# A nanobody against a helix and strand of UPF0102 protein CZ674_05215

A glutamate sits at the heart of this site, on a helix that mixes charged and hydrophobic side chains beside a beta strand. The target is UPF0102 protein CZ674_05215 from Actinomycetota, and the binder is a nanobody, numbered sequentially along its chain. All structures and binding outcomes here come from computation, with nothing measured in an assay.

Target: MKDRAQTGRIGEDLAAEHLERQGYQIIDRNWRCSLGELDIVAFAGGLTVAVEVKTRRSARFGPPLEAITEEKLARLRLLAVEWMRAHDRRGRIRLDAIGIELKPEGRARIQHVEAMS

Starting nanobody: EVQLVESGGGLVQAGESLRLSCAASGSTDGISLMGWYRQPPGKQREGVAAIVKEGFASYAESVKGRFAISKANAKNTVYLQMNSLRPEDTAVYYCKVRKGGVPYWGQGTQVTVSS

This is the structural model for those sequences.
């Protein structure tokens, strides 16, 4: 329990680095409004992408990361629209997810799902 | 004001190994992540590996199982062990650190792998 905040920060740093390795520019992190929080907003090739990051420590035989629920996805869509409005940007914003599994021997497994909506 | 110095590059044959190191100096408090990028001839710079302060590492798919990143926190130094080198690993390798959300880059070290 007390390590959940640290685990989240580690995962978000690794997710941001993953995005930069893929050529994205990180333009916002941990943006909040009355509807909730966006973890990362990134930009590449004229496209703005809101990225939800899920992180956990994995056992060697642990289950896969759970999918984002339909309820969470709907909230992320609303947050993405509000982010665009708040920053005077037009057009659509793509929603991505990045799953981070922190393995016992210090390897991070990263799974990036583009355009989940 | 972080300065980064890479070393360990050189010319090797395919299948051989090299170890790169990168020493950070200057205002190094607050470094949260260190890593390696490379720029192959005629291509854009691409990420290779990164390690966070807490010791977790991630890798580009093309180097998994062959490269290992590690760090020496007391020396603000990051290492890249490169095993089973292939001609496609030929590139200028750049060290990167992130401090306070800001990236800092080294000058690069050349790695050439001949067949």
């Amino acid at each position: 329990m007390k390590d959940r905040a640290q685990t989240g920060r580690i995962g978000e740093d690794l997710a941001a680095e993953h995005l930069e390795r893929q050529g994205y520019q990180i333009i916002d992190r941990n943006w909040r409004c009355s509807l909730g929080e966006l973890d990362i907003v990134a930009f590449a090739g004229g496209l703005t992408v809101a990225v939800e990051v899920k992180t956990r420590r994995s056992a060697r035989f642990g289950p896969p990361l759970e999918a984002i629920t339909e309820e969470k996805l709907a909230r992320l869509r609303l947050l993405a629209v509000e982010w665009m409005r708040a920053h005077d940007r037009r057009g659509r914003i793509r929603l991505d997810a990045i799953g981070i599994e922190l393995k016992p021997e210090g390897r991070a497994r990263i799974q990036h799902v583009e355009a989940m909506s | 004001e972080v300065q980064l110095v890479e070393s360990g590059g050189g010319l090797v044959q395919a299948g051989e190994s090299l170890r790169l190191s990168c020493a950070a100096s200057g205002s190094t408090d607050g470094i949260s992540l260190m890593g390696w990028y490379r720029q192959p001839p005629g291509k854009q710079r691409e990420g290779v590996a990164a390690i966070v302060k807490e010791g977790f590492a991630s890798y580009a798919e093309s180097v998994k199982g062959r490269f290992a990143i590690s760090k020496a926190n007391a020396k603000n130094t990051v290492y890249l062990q490169m095993n089973s080198l292939r001609p496609e690993d030929t590139a200028v390798y750049y060290c990167k650190v992130r401090k306070g959300g800001v990236p800092y880059w080294g000058q690069g070290t050349q790695v050439t792998v001949s067949s």

That glutamate is the target's Glu17, initially met by the binder's Leu33, Tyr37, Ala50 and Lys96. Every mutation is in the binder, and each mutant is built from and compared with the running best, which changes only where stated.

## CDR1 and CDR2 along the helix and strand

What happens with serine 32 to leucine in CDR1 and phenylalanine 56 to leucine in CDR2?

Prediction: The complex is greatly destabilized, and no reliable binding mode emerges. Ser32 only grazes the target's Asp13, whereas Phe56 lies against its Ile10, Leu102 and Gly106. Losing the ring may be the greater cost, but this pair cannot establish that.

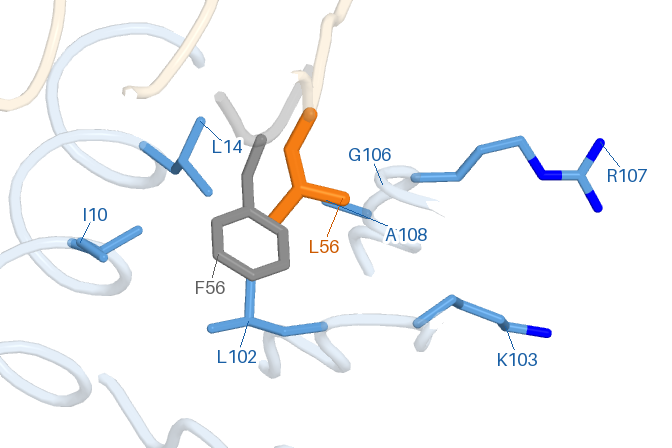
Phenylalanine 56 to leucine near the target's Ile10, Leu102 and Gly106, with the old side chain gray, the new one orange and target residues blue. Dashes in these pictures mark polar contacts in a single prediction; some don't hold up in repeat predictions, and the text doesn't count them.

How does serine 32 to arginine fare with alanine 57 to tyrosine in CDR2?

Prediction: The pair stabilizes the complex and becomes the running best. Arg32 forms a salt bridge with the target's Asp13, despite approaching its like-charged Arg9. Tyr57 keeps alanine's backbone hydrogen bonds to the target's Gly106 and Ala108 and adds packing against Gly106 and Arg107. Either mutation could be responsible.

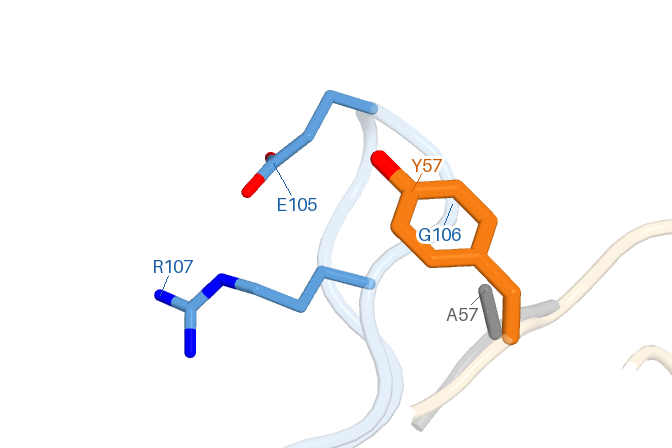
Alanine 57 to tyrosine beside the target's Glu105, Gly106 and Arg107.

What does leucine 33 to glutamine do in CDR1?

Prediction: It strongly destabilizes the complex, leaving the placement uncertain. Leu33 rests against the target's Asp13 and Glu17. Even acidic residues have nonpolar carbon stems, which leucine probably covers better than a polar amide does.

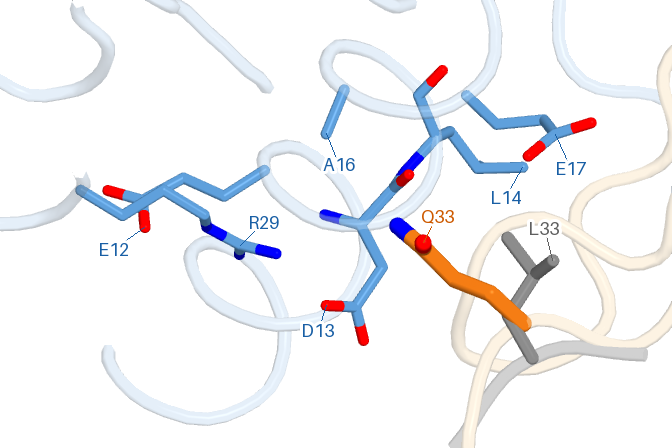
Leucine 33 to glutamine, overlaid on the earlier pose near the target's Asp13, Leu14 and Glu17.

What about leucine 33 to proline with tyrosine 57 to tryptophan?

Prediction: Stability falls sharply, with no dependable pose. Proline may distort CDR1 where leucine meets the target helix, while tryptophan brings a bulkier ring to the strand. Their effects cannot be separated.

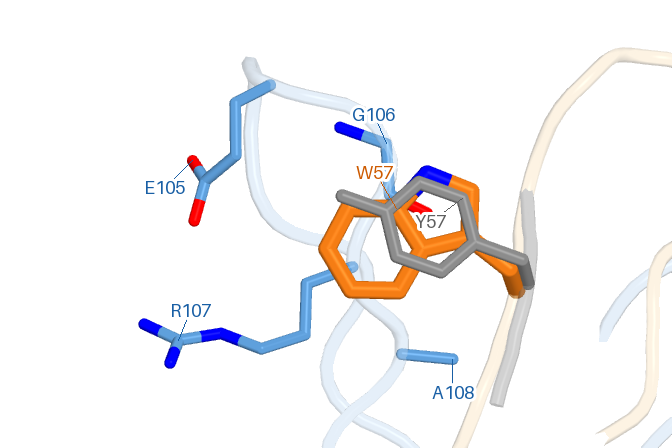
Tyrosine 57 to tryptophan near the target's Gly106, Arg107 and Ala108.

How do arginine 32 to tyrosine and tyrosine 57 to threonine compare?

Prediction: They greatly destabilize the complex. Tyr32 touches the target's Asp13 but cannot form the salt bridge. Thr57 keeps the backbone bonds without the ring's packing, and the binder's Tyr59 regaining the target's Arg107 apparently does not compensate.

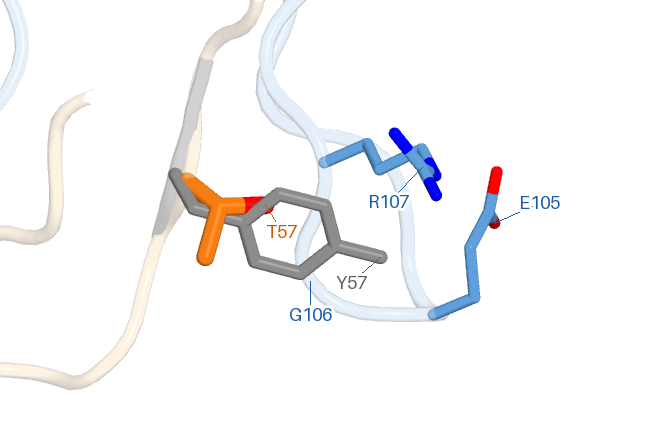
Tyrosine 57 to threonine beside the target's Gly106 and Arg107.

## CDR2 at the hydrophobic patch

What follows from valine 52 to methionine with tyrosine 59 to arginine?

Prediction: The complex is destabilized. Met52 extends valine's contact with the target's Leu14 to Ile10 and Asp13, but the binder's Tyr37 stops packing against the target's Glu17. Position 59 has no lasting target contact either way. The longer methionine may shift the fit.

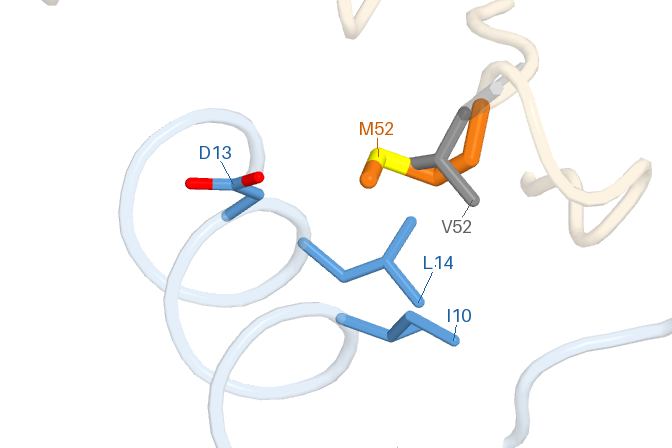
Valine 52 to methionine near the target's Ile10, Asp13 and Leu14.

What is the effect of phenylalanine 56 to tryptophan?

Prediction: It destabilizes the complex. The larger ring still meets the target's Ile10, Leu102 and Gly106, exchanging the target's Arg57 for Lys103. Since the contacts are so similar, a poorer fit in shape is a plausible cause.

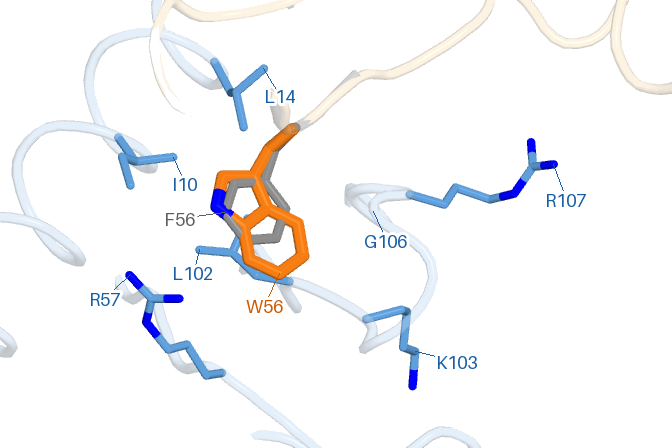
Phenylalanine 56 to tryptophan among the target's Ile10, Arg57, Leu102, Lys103 and Gly106.

And valine 52 to threonine?

Prediction: This stabilizes the complex and becomes the running best. Threonine, valine's shape with a hydroxyl, still touches the target's Leu14. The binder's Leu33 now reaches Leu14 too, while its Arg32 nears the target's like-charged Arg29. These contacts do not clearly explain the gain.

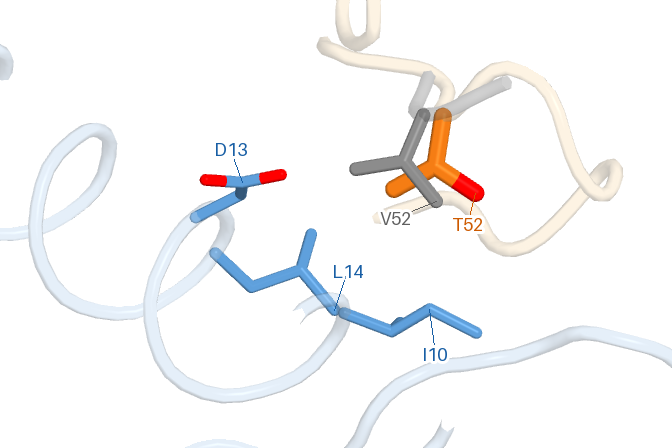
Valine 52 to threonine near the target's Ile10, Asp13 and Leu14.

What does phenylalanine 56 to leucine do alone?

Prediction: The complex is severely destabilized and has no trustworthy pose. Leucine is hydrophobic too, so the target's Ile10, Leu102 and Gly106 seem to need the size and flat face of phenylalanine.

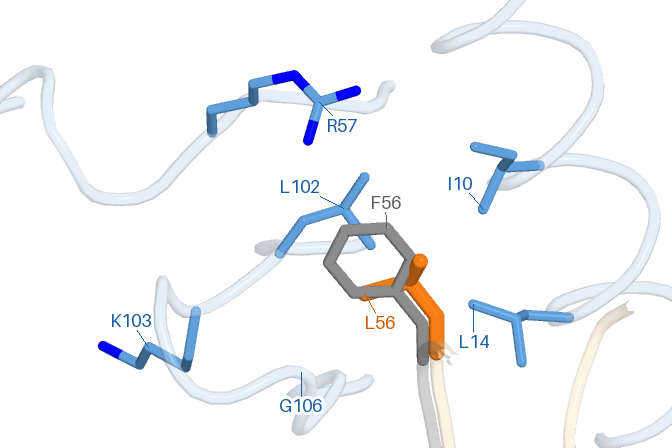
Phenylalanine 56 to leucine among the target's Ile10, Leu102 and Gly106.

## The charged helix face and the strand edge

How does leucine 33 to asparagine fare with tyrosine 57 to phenylalanine?

Prediction: The mutant is far less stable as a complex. Asn33 hydrogen-bonds to the backbone of the target's Asp13 but gives up leucine's contacts with Leu14 and Glu17. Phe57 preserves tyrosine's contacts, making position 33 the likelier cause.

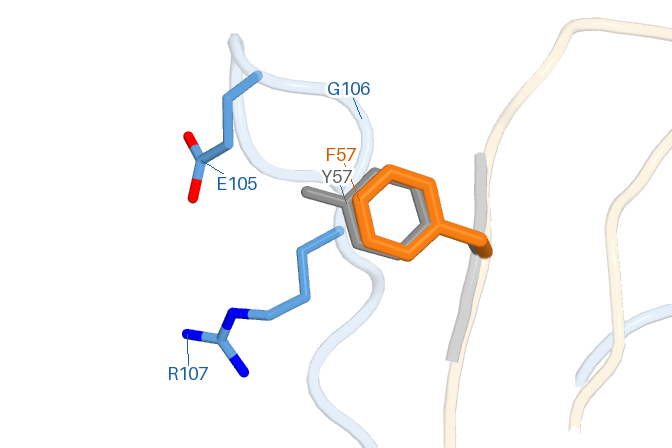
Tyrosine 57 to phenylalanine beside the target's Gly106 and Arg107.

What comes of tyrosine 57 to arginine with lysine 96 to arginine in CDR3?

Prediction: They destabilize the complex. The binder's Arg57 adds a hydrogen bond to the target's Glu105 backbone but loses contact with Arg107. Lys96 bridges the target's Glu17 and Glu20, whereas Arg96 reaches only Glu20. Either loss could matter.

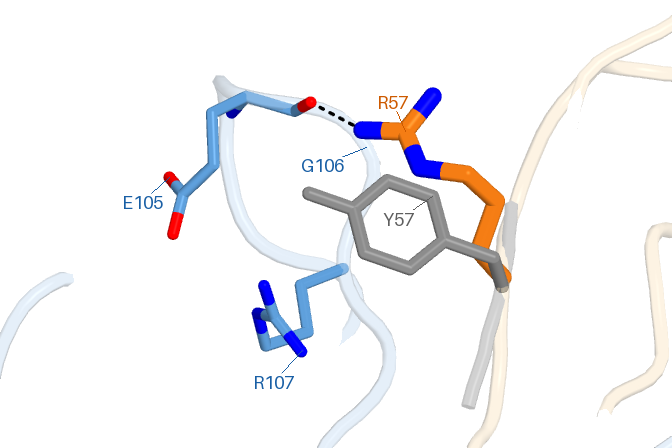
Tyrosine 57 to arginine beside the target's Glu105, Gly106 and Arg107.

What about leucine 33 to valine with serine 58 to alanine in CDR2?

Prediction: Stability is essentially unchanged, and the running best stays. Val33 loses the target's Leu14 but still covers Asp13 and Glu17. Ala58 drops serine's hydrogen bond to the target's Arg21, and the binder's Tyr37 loses its packing against Glu17. That hydrogen bond appears dispensable.

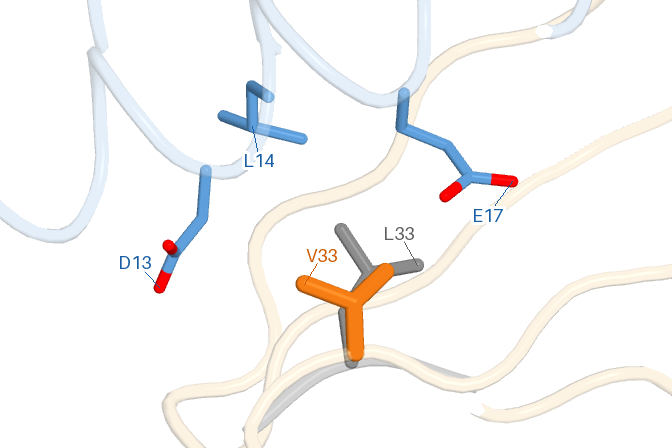
Leucine 33 to valine near the target's Asp13, Leu14 and Glu17.

What happens with serine 58 to methionine and proline 103 to arginine in CDR3?

Prediction: The complex is stabilized, giving a new running best. Met58 trades the bond to the target's Arg21 for packing against Leu14, Glu17, His18 and Ile110. Arg103 just brushes the target's Glu20, where proline had no steady contact. The binder's Arg32 also settles against the target's Asp13, away from Arg29. Methionine filling the space between helix and strand is the likelier benefit, though it is not tested alone.

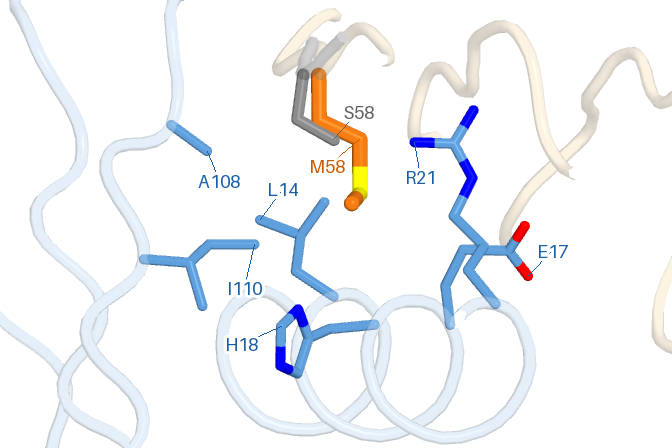
Serine 58 to methionine among the target's Leu14, Glu17, His18, Arg21 and Ile110.

## Around the target's Glu17 and Gly106

How does leucine 33 to asparagine combine with tyrosine 57 to aspartate?

Prediction: Destabilization is large. Asn33 again bonds to the target's Asp13 backbone in place of leucine's packing. Asp57 loses both the ring's contacts and the backbone bond to the target's Ala108, so helix and strand contacts probably both suffer.

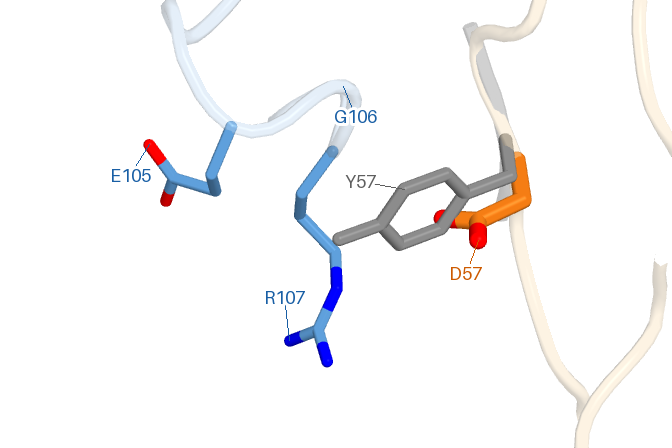
Tyrosine 57 to aspartate beside the target's Glu105, Gly106 and Arg107.

What about leucine 33 to arginine with tyrosine 57 to arginine?

Prediction: These greatly destabilize the complex, and its arrangement is unresolved. A positive charge might seem suited to the target's Asp13 and Glu17, but arginine may be too long and polar for leucine's place. The lost tyrosine could also contribute.

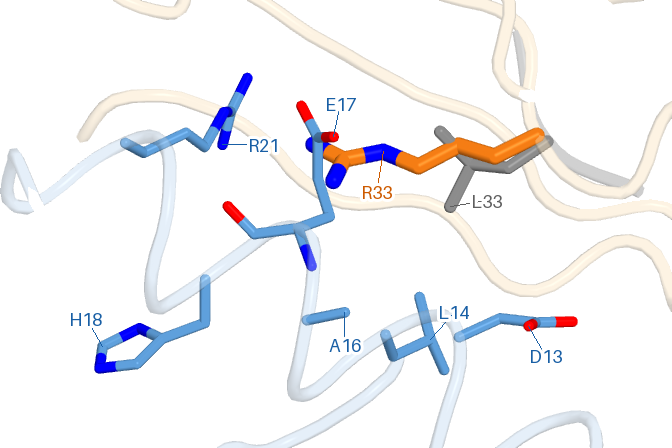
Leucine 33 to arginine, overlaid on the earlier pose near the target's Asp13, Glu17 and Arg21.

What results from phenylalanine 56 to isoleucine with arginine 98 to tyrosine in CDR3?

Prediction: The complex loses much of its stability. Ile56 leaves the target's Ile10 and Leu102 for Leu14 and Ala108. Tyr98 replaces a salt bridge to the target's Glu20 with a hydrogen bond to Arg29. A new bridge from the binder's Glu54 to the target's Arg9 suggests a shifted, rather than improved, fit.

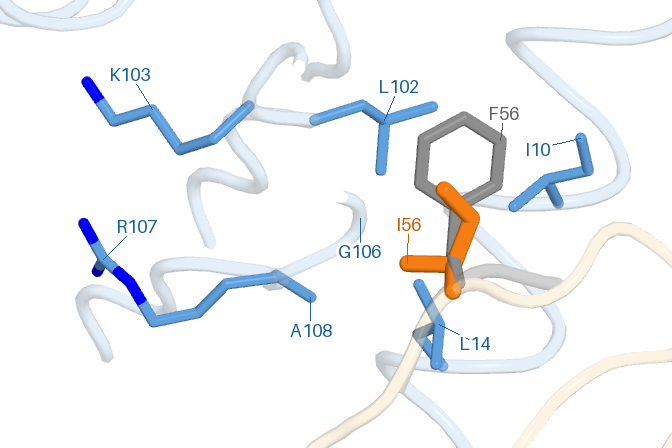
Phenylalanine 56 to isoleucine among the target's Ile10, Leu14, Leu102, Gly106 and Ala108.

What does alanine 50 to histidine do in CDR2?

Prediction: It strongly destabilizes the complex. His50 still touches the target's Glu17, but the binder's Met58 loses Glu17 and His18, and its Arg32 no longer rests against the target's Asp13. The ring probably crowds a space sized for a methyl group.

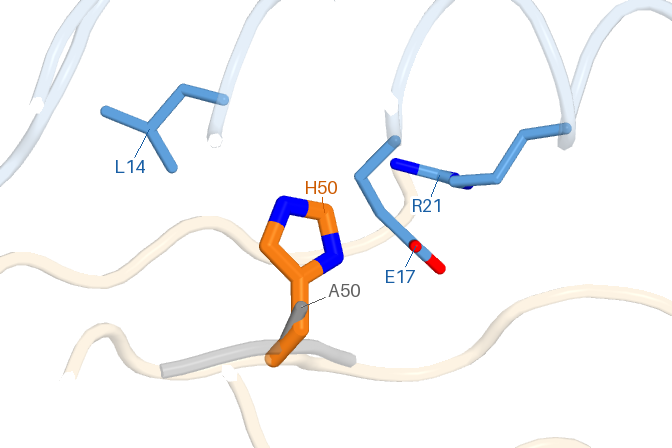
Alanine 50 to histidine near the target's Leu14, Glu17 and Arg21.

How do leucine 33 to phenylalanine and tyrosine 57 to tryptophan fare?

Prediction: The pair greatly destabilizes the complex. Trp57 adds contacts at the target's Glu105 and Gly106, but Phe33 loses Asp13, and the binder's Ala50 and Met58 both lose the target's Glu17. The added bulk may pry the binder away from the helix.

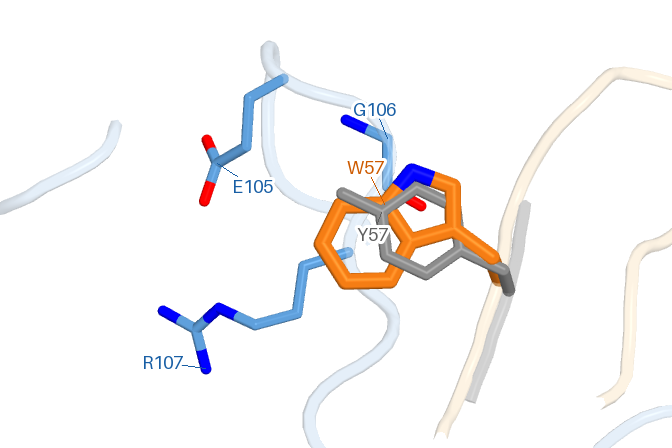
Tyrosine 57 to tryptophan beside the target's Glu105, Gly106 and Arg107.

## What the target wants

The overall best carries Arg32, Thr52, Tyr57, Met58 and Arg103. It is predicted to form a far more stable complex than the start, with a confidently modelled interface.

Final nanobody: EVQLVESGGGLVQAGESLRLSCAASGSTDGIRLMGWYRQPPGKQREGVAAITKEGFYMYAESVKGRFAISKANAKNTVYLQMNSLRPEDTAVYYCKVRKGGVRYWGQGTQVTVSS

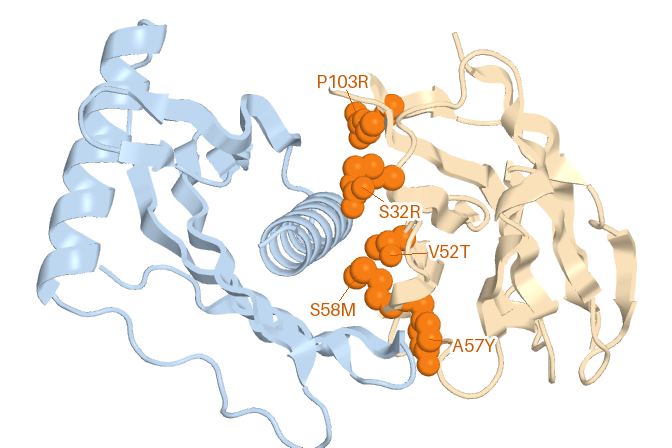
The final complex, with the target pale blue, the binder pale orange and side chains that differ from the start as orange spheres.

Along the helix, the predictions favor close packing around the target's Glu17: a compact aliphatic residue at binder position 33, alanine at 50 and methionine at 58, with Tyr37 supplying a hydrogen bond. The binder's Arg32, Lys96 and Arg98 provide positive partners for the target's Asp13, Glu17 and Glu20, and its small Thr52 suits the target's Leu14.

Toward the strand, they favor phenylalanine at binder position 56, against the target's Ile10 and Leu102, and tyrosine at 57, with its backbone bonded to the target's Gly106 and Ala108. The preferences at 32, 57, 58, 96 and 98 rest on paired mutations and are less certain.

The predictions argue against polar or bulky residues at binder position 33, a ring at 50, and aliphatic or larger replacements at 56. Extra contacts in one place tend not to help when they come at the expense of the fit around the target's Glu17.